# Fitting an antibody to a charged site on a Rhodospirillales membrane protein

How does an antibody grip a surface where arginines and acidic residues lie beside nonpolar side chains and exposed glycine backbone? Charges need partners, while nonpolar patches need a close fit. Our target, a membrane protein from Rhodospirillales (possibly just one domain of it), poses both problems.

Target sequence: MQWTWDDTKDRRNRAKHGLPLSMGEVGLNDPLAISVPDPHPDGDRWISICAVGGRTVVVVHTWPDDGDREEAVGRIISVRPATSHERKRYEDGG

Starting antibody Fv: VH: QVQLQESGAEVMKPGASVKISCKATGYSIADDIMEWVKQRPGHGLEWIGEIYVDDGKTYYNEKFKGKATFTADTSSNTAYMQLSSLTSEDSAVYYCARNNFINEYWGQGTTLTVSS VL: DIELTQSPATLSVTPGDSVSLSCRASQSIHILLHWYQQKSHESPRLLIKYANDLASGIPSRFSGSGSGTDFTLSINSVETEDFGMYFCQQVLNFPFTFGGGTKLEIK

Here is the predicted structure of the unmutated complex.
């Protein structure tokens, strides 16, 4: 799985959440990430609670049906700090 | 308007313990992270660790495990760091810093002098 | 621990000069690096977050660049208030280590 993002969305995410979208790529490599489908009209969106350096972020991203393939490409849509409840869910081993 | 006010300078004997306070104004520490940093002349800045104030979860630099202990009191909006078994190597300026990925504010620093 | 090496240790310049400060990481930290300024008898001040994002209230003559292991803080036309110490910090993994610093001093 390879990750990409739009530069305009990256600037917007930094303005809104204070984080770069590329942090989501680091987080999505976390083998303990908790991923759930995010029902959306555009389809194929996911919300993942991930660790980055012992801290917890929430990443909204795509996960294409062929995501098991090395050449598959997912898109990172947003990255934000996890809330206390989300961090505890991650730490409890969701 | 965010301000972190640390306790005053301390002069301590080797083997003693000290507790440094960091009082926050302009925000509630209850849902936030407080970090602690040591600065010695010639040794630069060292990250000691952090506390998630809401549940008291702590993370320590391995170098400071057993040396530093973090606590917090949400009713007084104050974070604390205790340093135990003081030696001359503990003589430094100690900072508290607010950190939540996004914002960073620093206390004014607490000077600790440990002399025999 | 991730080690950060700052160079040069000291940089002597005249106000108006443009300068670059280097920070090199012992392993890739992506863009997870902050830059701080510290003047005598003051606490550190955040300048740049995540390699290139200027912190609130910081003059535009400051900029950051780099990713992976090599990072640069640039000051375009140094002003007298810019003299002091500069530190980088990685925020990828605990412990969040700092570089040894670069002293920017008047020539």

All structures and binding effects here are computed, and none is measured. Numbering runs sequentially along each chain, and antibody residues are always marked heavy or light. Each mutant is compared with the parent, the best design up to that point.

## 1. Light N52->D

Does light N52->D, in CDR-L2, compromise recognition of the target?

Result: No, recognition is predicted to be essentially unaffected, and the parent stays. The asparagine hydrogen-bonds to target R14, and the aspartate forms a salt bridge instead. Burying a charge costs hydration, which may cancel the added attraction.

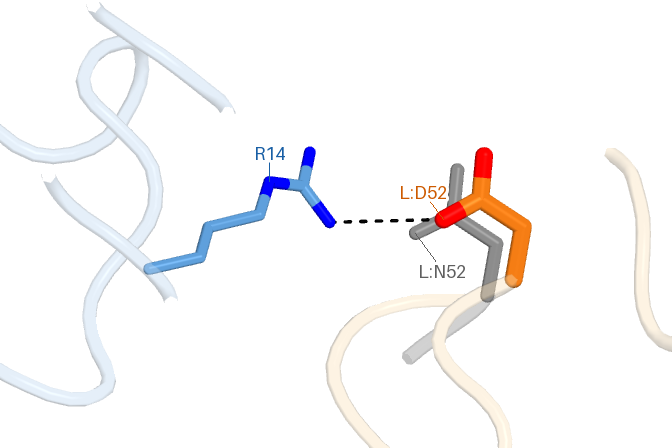
Light N52->D beside target R14, with the old side chain gray, the new one orange and target residues blue. The close-ups each come from a single predicted structure, whose polar contacts are dashed; some don't hold up in repeat predictions, and the text doesn't count them.

## 2. Heavy Y52->I

Does heavy Y52->I, in CDR-H2, favour binding or disfavour it?

Result: Neither, the prediction suggests, so the parent is kept. The tyrosine rests against target R87, which isoleucine only grazes. Meanwhile, target E91 trades a hydrogen bond from heavy Y59 for a salt bridge with heavy K57, perhaps offsetting the loss.

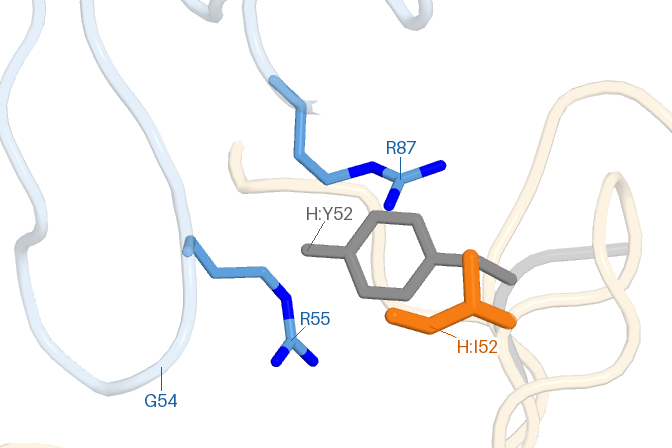
Heavy Y52->I with target G54, R55 and R87.

## 3. Heavy I102->Y and light I31->D

What do you expect heavy I102->Y (CDR-H3) and light I31->D (CDR-L1) together to do to complex formation?

Result: Complex formation is predicted to be favoured, and this mutant becomes the parent. Light D31 keeps the isoleucine's contact with target P20 and adds a salt bridge to R14 and a hydrogen bond to S22, though it lies near the like-charged D10. Heavy Y102 gives up the isoleucine's contact with target H17 and just brushes G18.

Elsewhere, heavy Y52 and light F94 gain contacts with target G54 and G53, respectively, while heavy Y59 loses its hydrogen bond to target E91. The aspartate's chemistry looks well matched, but the paired change cannot assign credit.

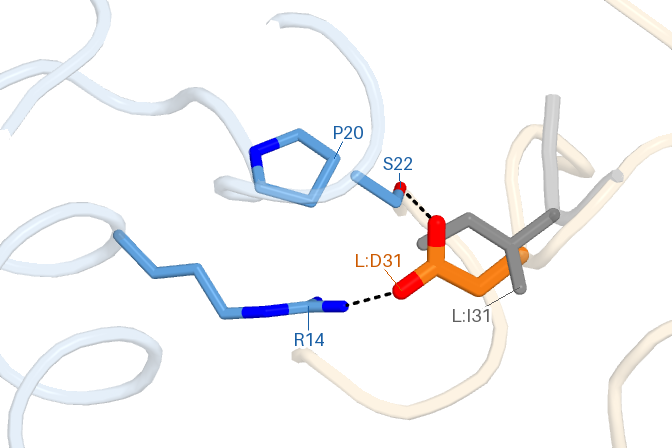
Light I31->D with target R14, P20 and S22.

## 4. Heavy Y59->E

Does heavy Y59->E, in CDR-H2, compromise recognition?

Result: No, predicted recognition improves, and the substitution is carried forward. The tyrosine only skims target G54 and E91, and the glutamate makes no lasting contact. Light F96 gains contact with target G53, but the contacts offer no clear explanation.

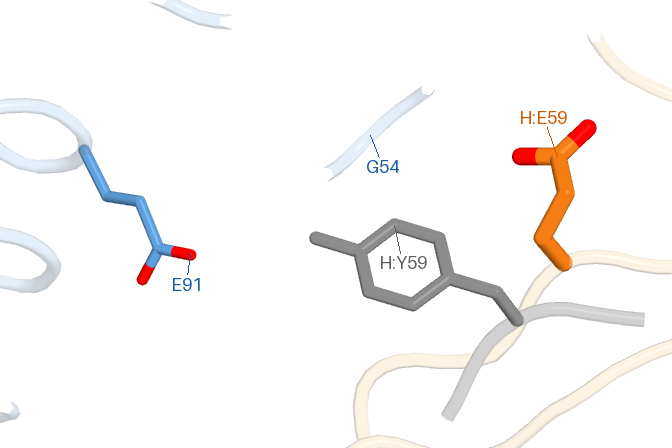
Heavy Y59->E with target G54 and E91.

## 5. Heavy D54->W

Does heavy D54->W, in CDR-H2, favour or disfavour binding?

Result: Neither, by prediction, and the parent stands. The aspartate hydrogen-bonds to target S84 and pairs with R87 and K88. Tryptophan instead lies against R87 and hydrogen-bonds to E91.

The surroundings also reorganize. Target R55 loses its salt bridges to heavy E35 and E50 but gains heavy D32 and a backbone hydrogen bond with heavy N99. Target R87 loses heavy Y52 and pairs with heavy D31. These exchanges may roughly balance.

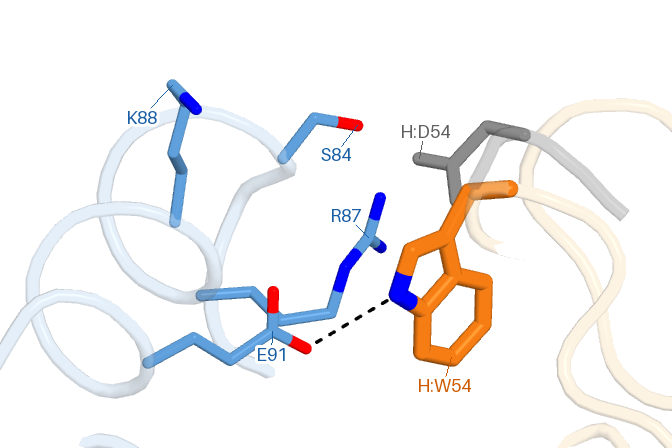
Heavy D54->W with target S84, R87, K88 and E91.

## 6. Heavy E104->L

How would heavy E104->L, in CDR-H3, affect complex formation?

Result: It is predicted to leave complex formation about the same and is not kept. Neither side chain engages the target consistently, which probably explains the tolerance. Other contacts shift without net benefit: heavy Y102 reaches target K16, for example, while heavy F101 leaves target M23.

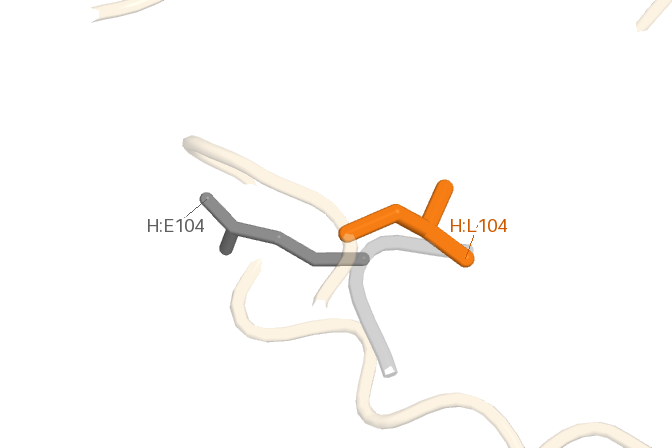
Heavy E104->L, with no target residue close enough to be drawn.

## 7. Heavy Y102->S

Does heavy Y102->S compromise recognition?

Result: No, computed recognition hardly changes, and the parent keeps its tyrosine. Serine loses only a glancing contact with target G18. The ring seems dispensable, which points toward light D31 as the source of mutant 3's gain without proving it.

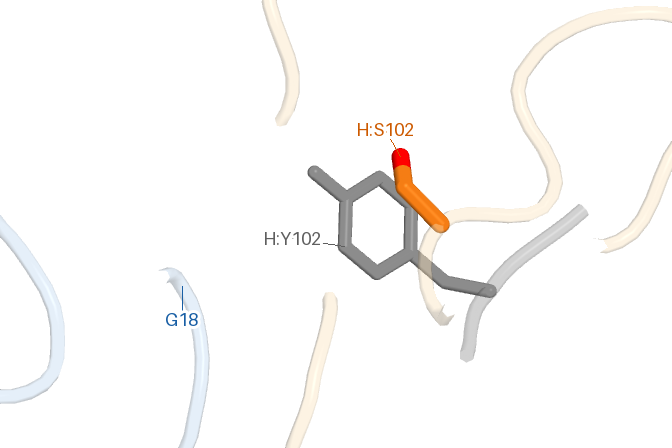
Heavy Y102->S near target G18.

## 8. Light L32->Y

Does light L32->Y, in CDR-L1, favour binding or disfavour it?

Result: It strongly disfavours predicted binding and is dropped. Leucine sits lightly against target P20, S22, M23, V26 and V52. Tyrosine presses on M23, V26 and V52 and hydrogen-bonds to the M23 backbone, but light D53 loses its hold on target R14. The larger ring may wedge the light chain out of position, so closer local contact need not mean a better fit.

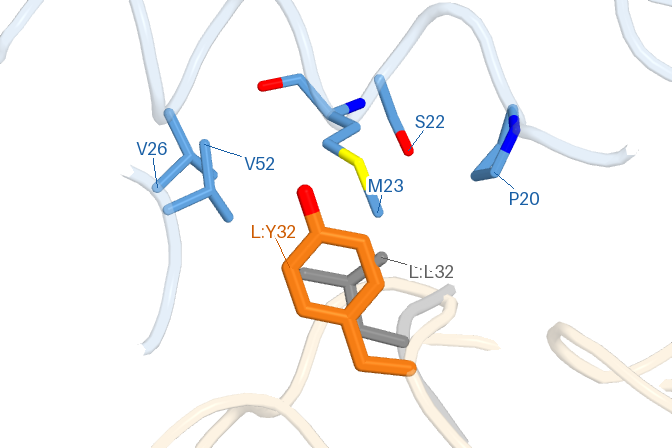
Light L32->Y with target P20, S22, M23, V26 and V52.

## 9. Light D53->E

What outcome do you predict for light D53->E, in CDR-L2?

Result: Complex formation is predicted to be disfavoured, so the aspartate stays. Both acids lie against target R14 and form a salt bridge with it. Farther away, heavy D54 loses target K88 and light F96 loses target G53. Accommodating the longer side chain may shift the antibody, though the local contacts do not explain the loss.

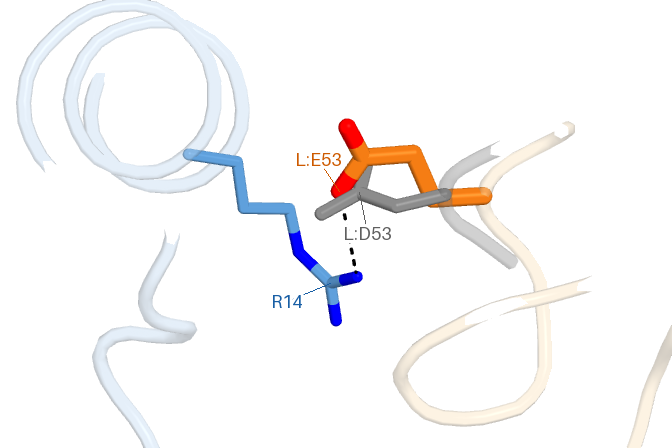
Light D53->E beside target R14.

## 10. Heavy F101->G

Does heavy F101->G, in CDR-H3, compromise recognition?

Result: Yes, recognition is compromised in the model, and the parent is retained. Phenylalanine nestles among target L19, M23, R55, V57 and P81, whereas glycine only grazes G18 and L19. Removing the ring probably leaves this largely nonpolar pocket unfilled. Contacts shift elsewhere too, bringing heavy K57 near the like-charged target R87.

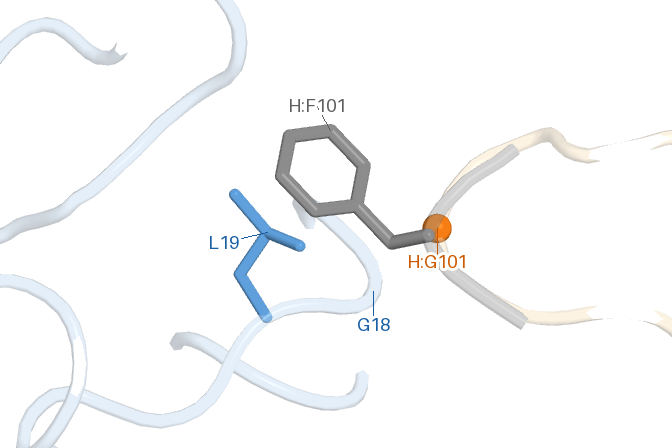
Heavy F101->G with target G18 and L19, the old binder laid onto the new pose.

## 11. Heavy K57->I

Does heavy K57->I, in CDR-H2, favour or disfavour binding?

Result: Neither, it seems from the prediction, and the lysine remains. Its salt bridge with target E91 gives way to a faint contact from isoleucine. Water may compete for this ion pair well enough that it contributes little.

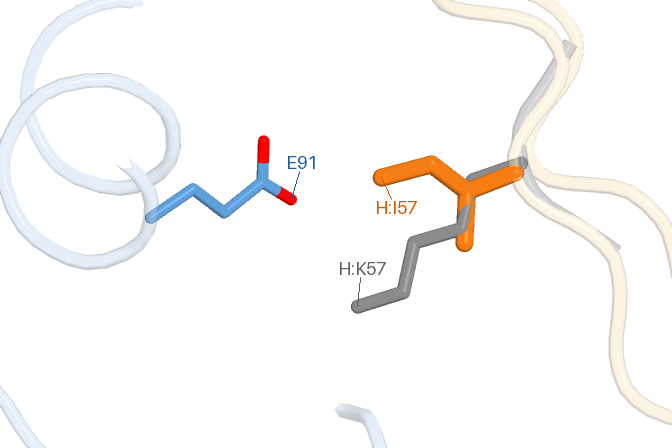
Heavy K57->I beside target E91.

## 12. Heavy D55->I

What should heavy D55->I, in CDR-H2, do to complex formation?

Result: Complex formation is predicted to be favoured, making this the new parent. The aspartate pairs with target R87 but also sits near the negative E91. Isoleucine gives up the salt bridge and rests against E91, while heavy D54 loses target K88. Relief of repulsion, together with the new packing, plausibly outweighs those losses.

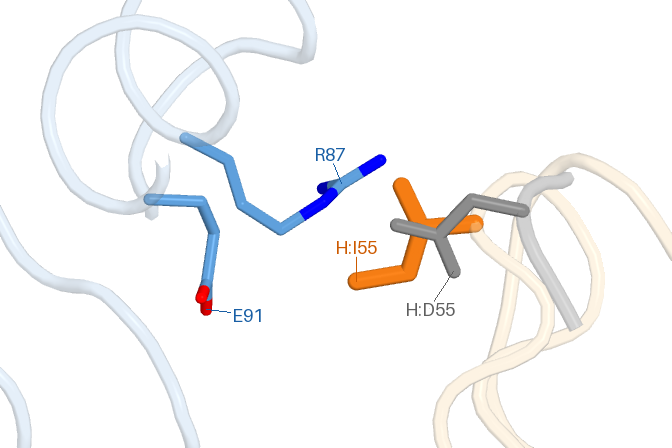
Heavy D55->I with target R87 and E91.

## 13. Light D53->E

Does light D53->E compromise recognition now that the parent carries heavy I55?

Result: Yes, predicted recognition again suffers, and the substitution is set aside. Glutamate keeps the salt bridge to target R14, this time without the aspartate's close packing. Losses in both backgrounds suggest that side-chain length matters even when charge is conserved.

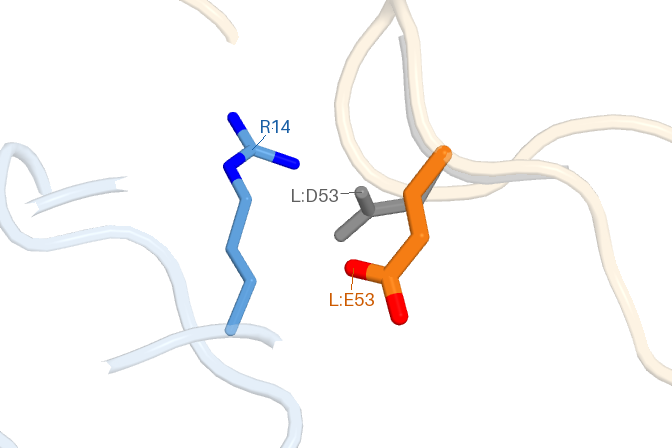
Light D53->E beside target R14.

## 14. Light Y50->Q

Does light Y50->Q, in CDR-L2, favour binding or disfavour it?

Result: It sharply disfavours predicted binding, and the parent stays. The tyrosine covers target L19, P20 and M23 and makes a backbone hydrogen bond with R14. The mutant cannot be placed reliably on the target, so its contacts are unknown. A flexible, polar glutamine is probably a poor replacement for a broad ring on this nonpolar patch.

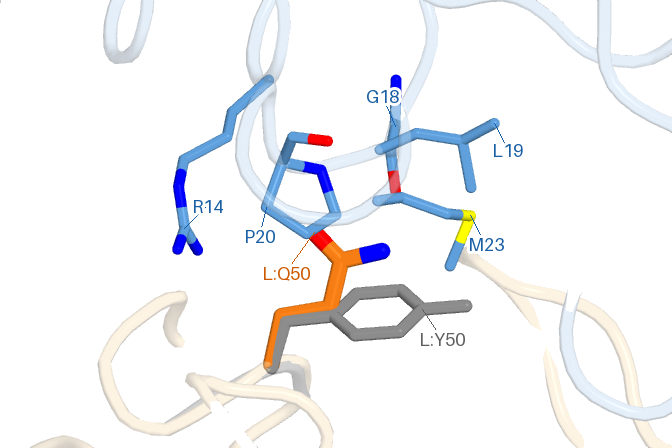
Light Y50->Q with target R14, G18, L19, P20 and M23, the mutant laid onto the parent's pose.

## 15. Light F96->Y

How do you expect light F96->Y, in CDR-L3, to affect complex formation?

Result: Complex formation is predicted to be disfavoured, so phenylalanine is kept. Its ring lies against target G53 and R55, and tyrosine exchanges these contacts for a hydrogen bond to the G54 backbone. Making room for the hydroxyl may cost more than that bond returns.

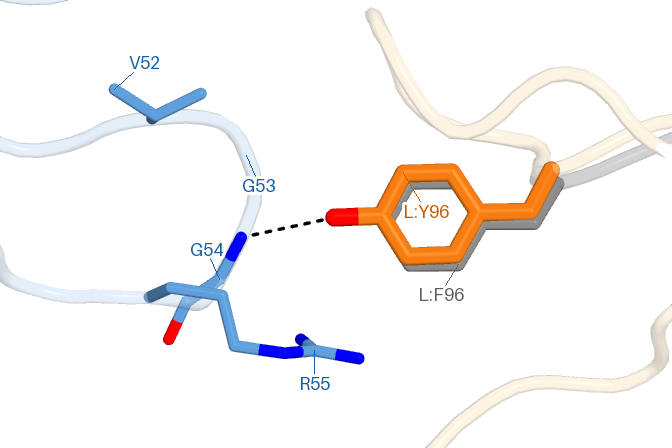
Light F96->Y with target V52, G53, G54 and R55.

## What this target wants

The best design is mutant 12, carrying heavy D55->I, Y59->E and I102->Y with light I31->D. It is predicted to bind far better than the start, and its interface is modelled with confidence.

Final sequence: VH: QVQLQESGAEVMKPGASVKISCKATGYSIADDIMEWVKQRPGHGLEWIGEIYVDIGKTEYNEKFKGKATFTADTSSNTAYMQLSSLTSEDSAVYYCARNNFYNEYWGQGTTLTVSS VL: DIELTQSPATLSVTPGDSVSLSCRASQSIHDLLHWYQQKSHESPRLLIKYANDLASGIPSRFSGSGSGTDFTLSINSVETEDFGMYFCQQVLNFPFTFGGGTKLEIK

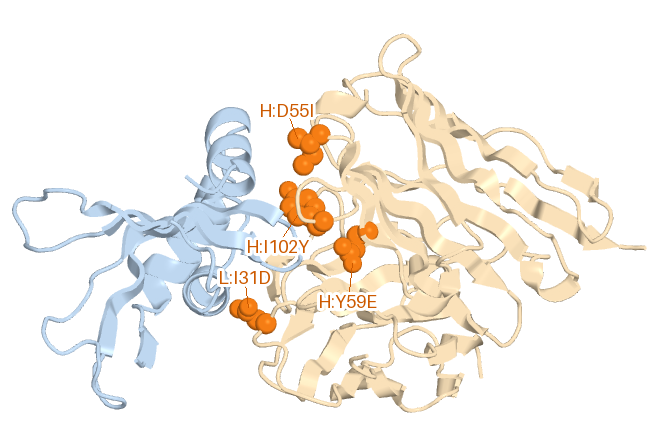
The final complex, with the target pale blue, the binder pale orange and side chains that differ from the start as orange spheres.

The predictions favour aromatic rings on the nonpolar surfaces: light Y50 over target L19, P20 and M23, heavy F101 in the neighbouring pocket, and light F96 against target G53 and R55.

They also favour acids around the arginines, with short aspartates at light 31 and 53 for target R14. Heavy E35 and E50 pair with target R55, though neither is substituted here. Heavy D54 pairs with target R87, but tryptophan serves about as well. At heavy 55, beside target E91, nonpolar isoleucine is preferred to aspartate. Glutamate is preferred to tyrosine at heavy 59 for unclear reasons, while light 52 and heavy 52, 57, 102 and 104 tolerate the changes tried.

The predictions argue against removing the rings at light 50 or heavy 101, enlarging light L32 to tyrosine, lengthening light D53, or adding a hydroxyl to light F96. At this site, a new hydrogen bond or salt bridge appears worthwhile only when the surrounding fit survives.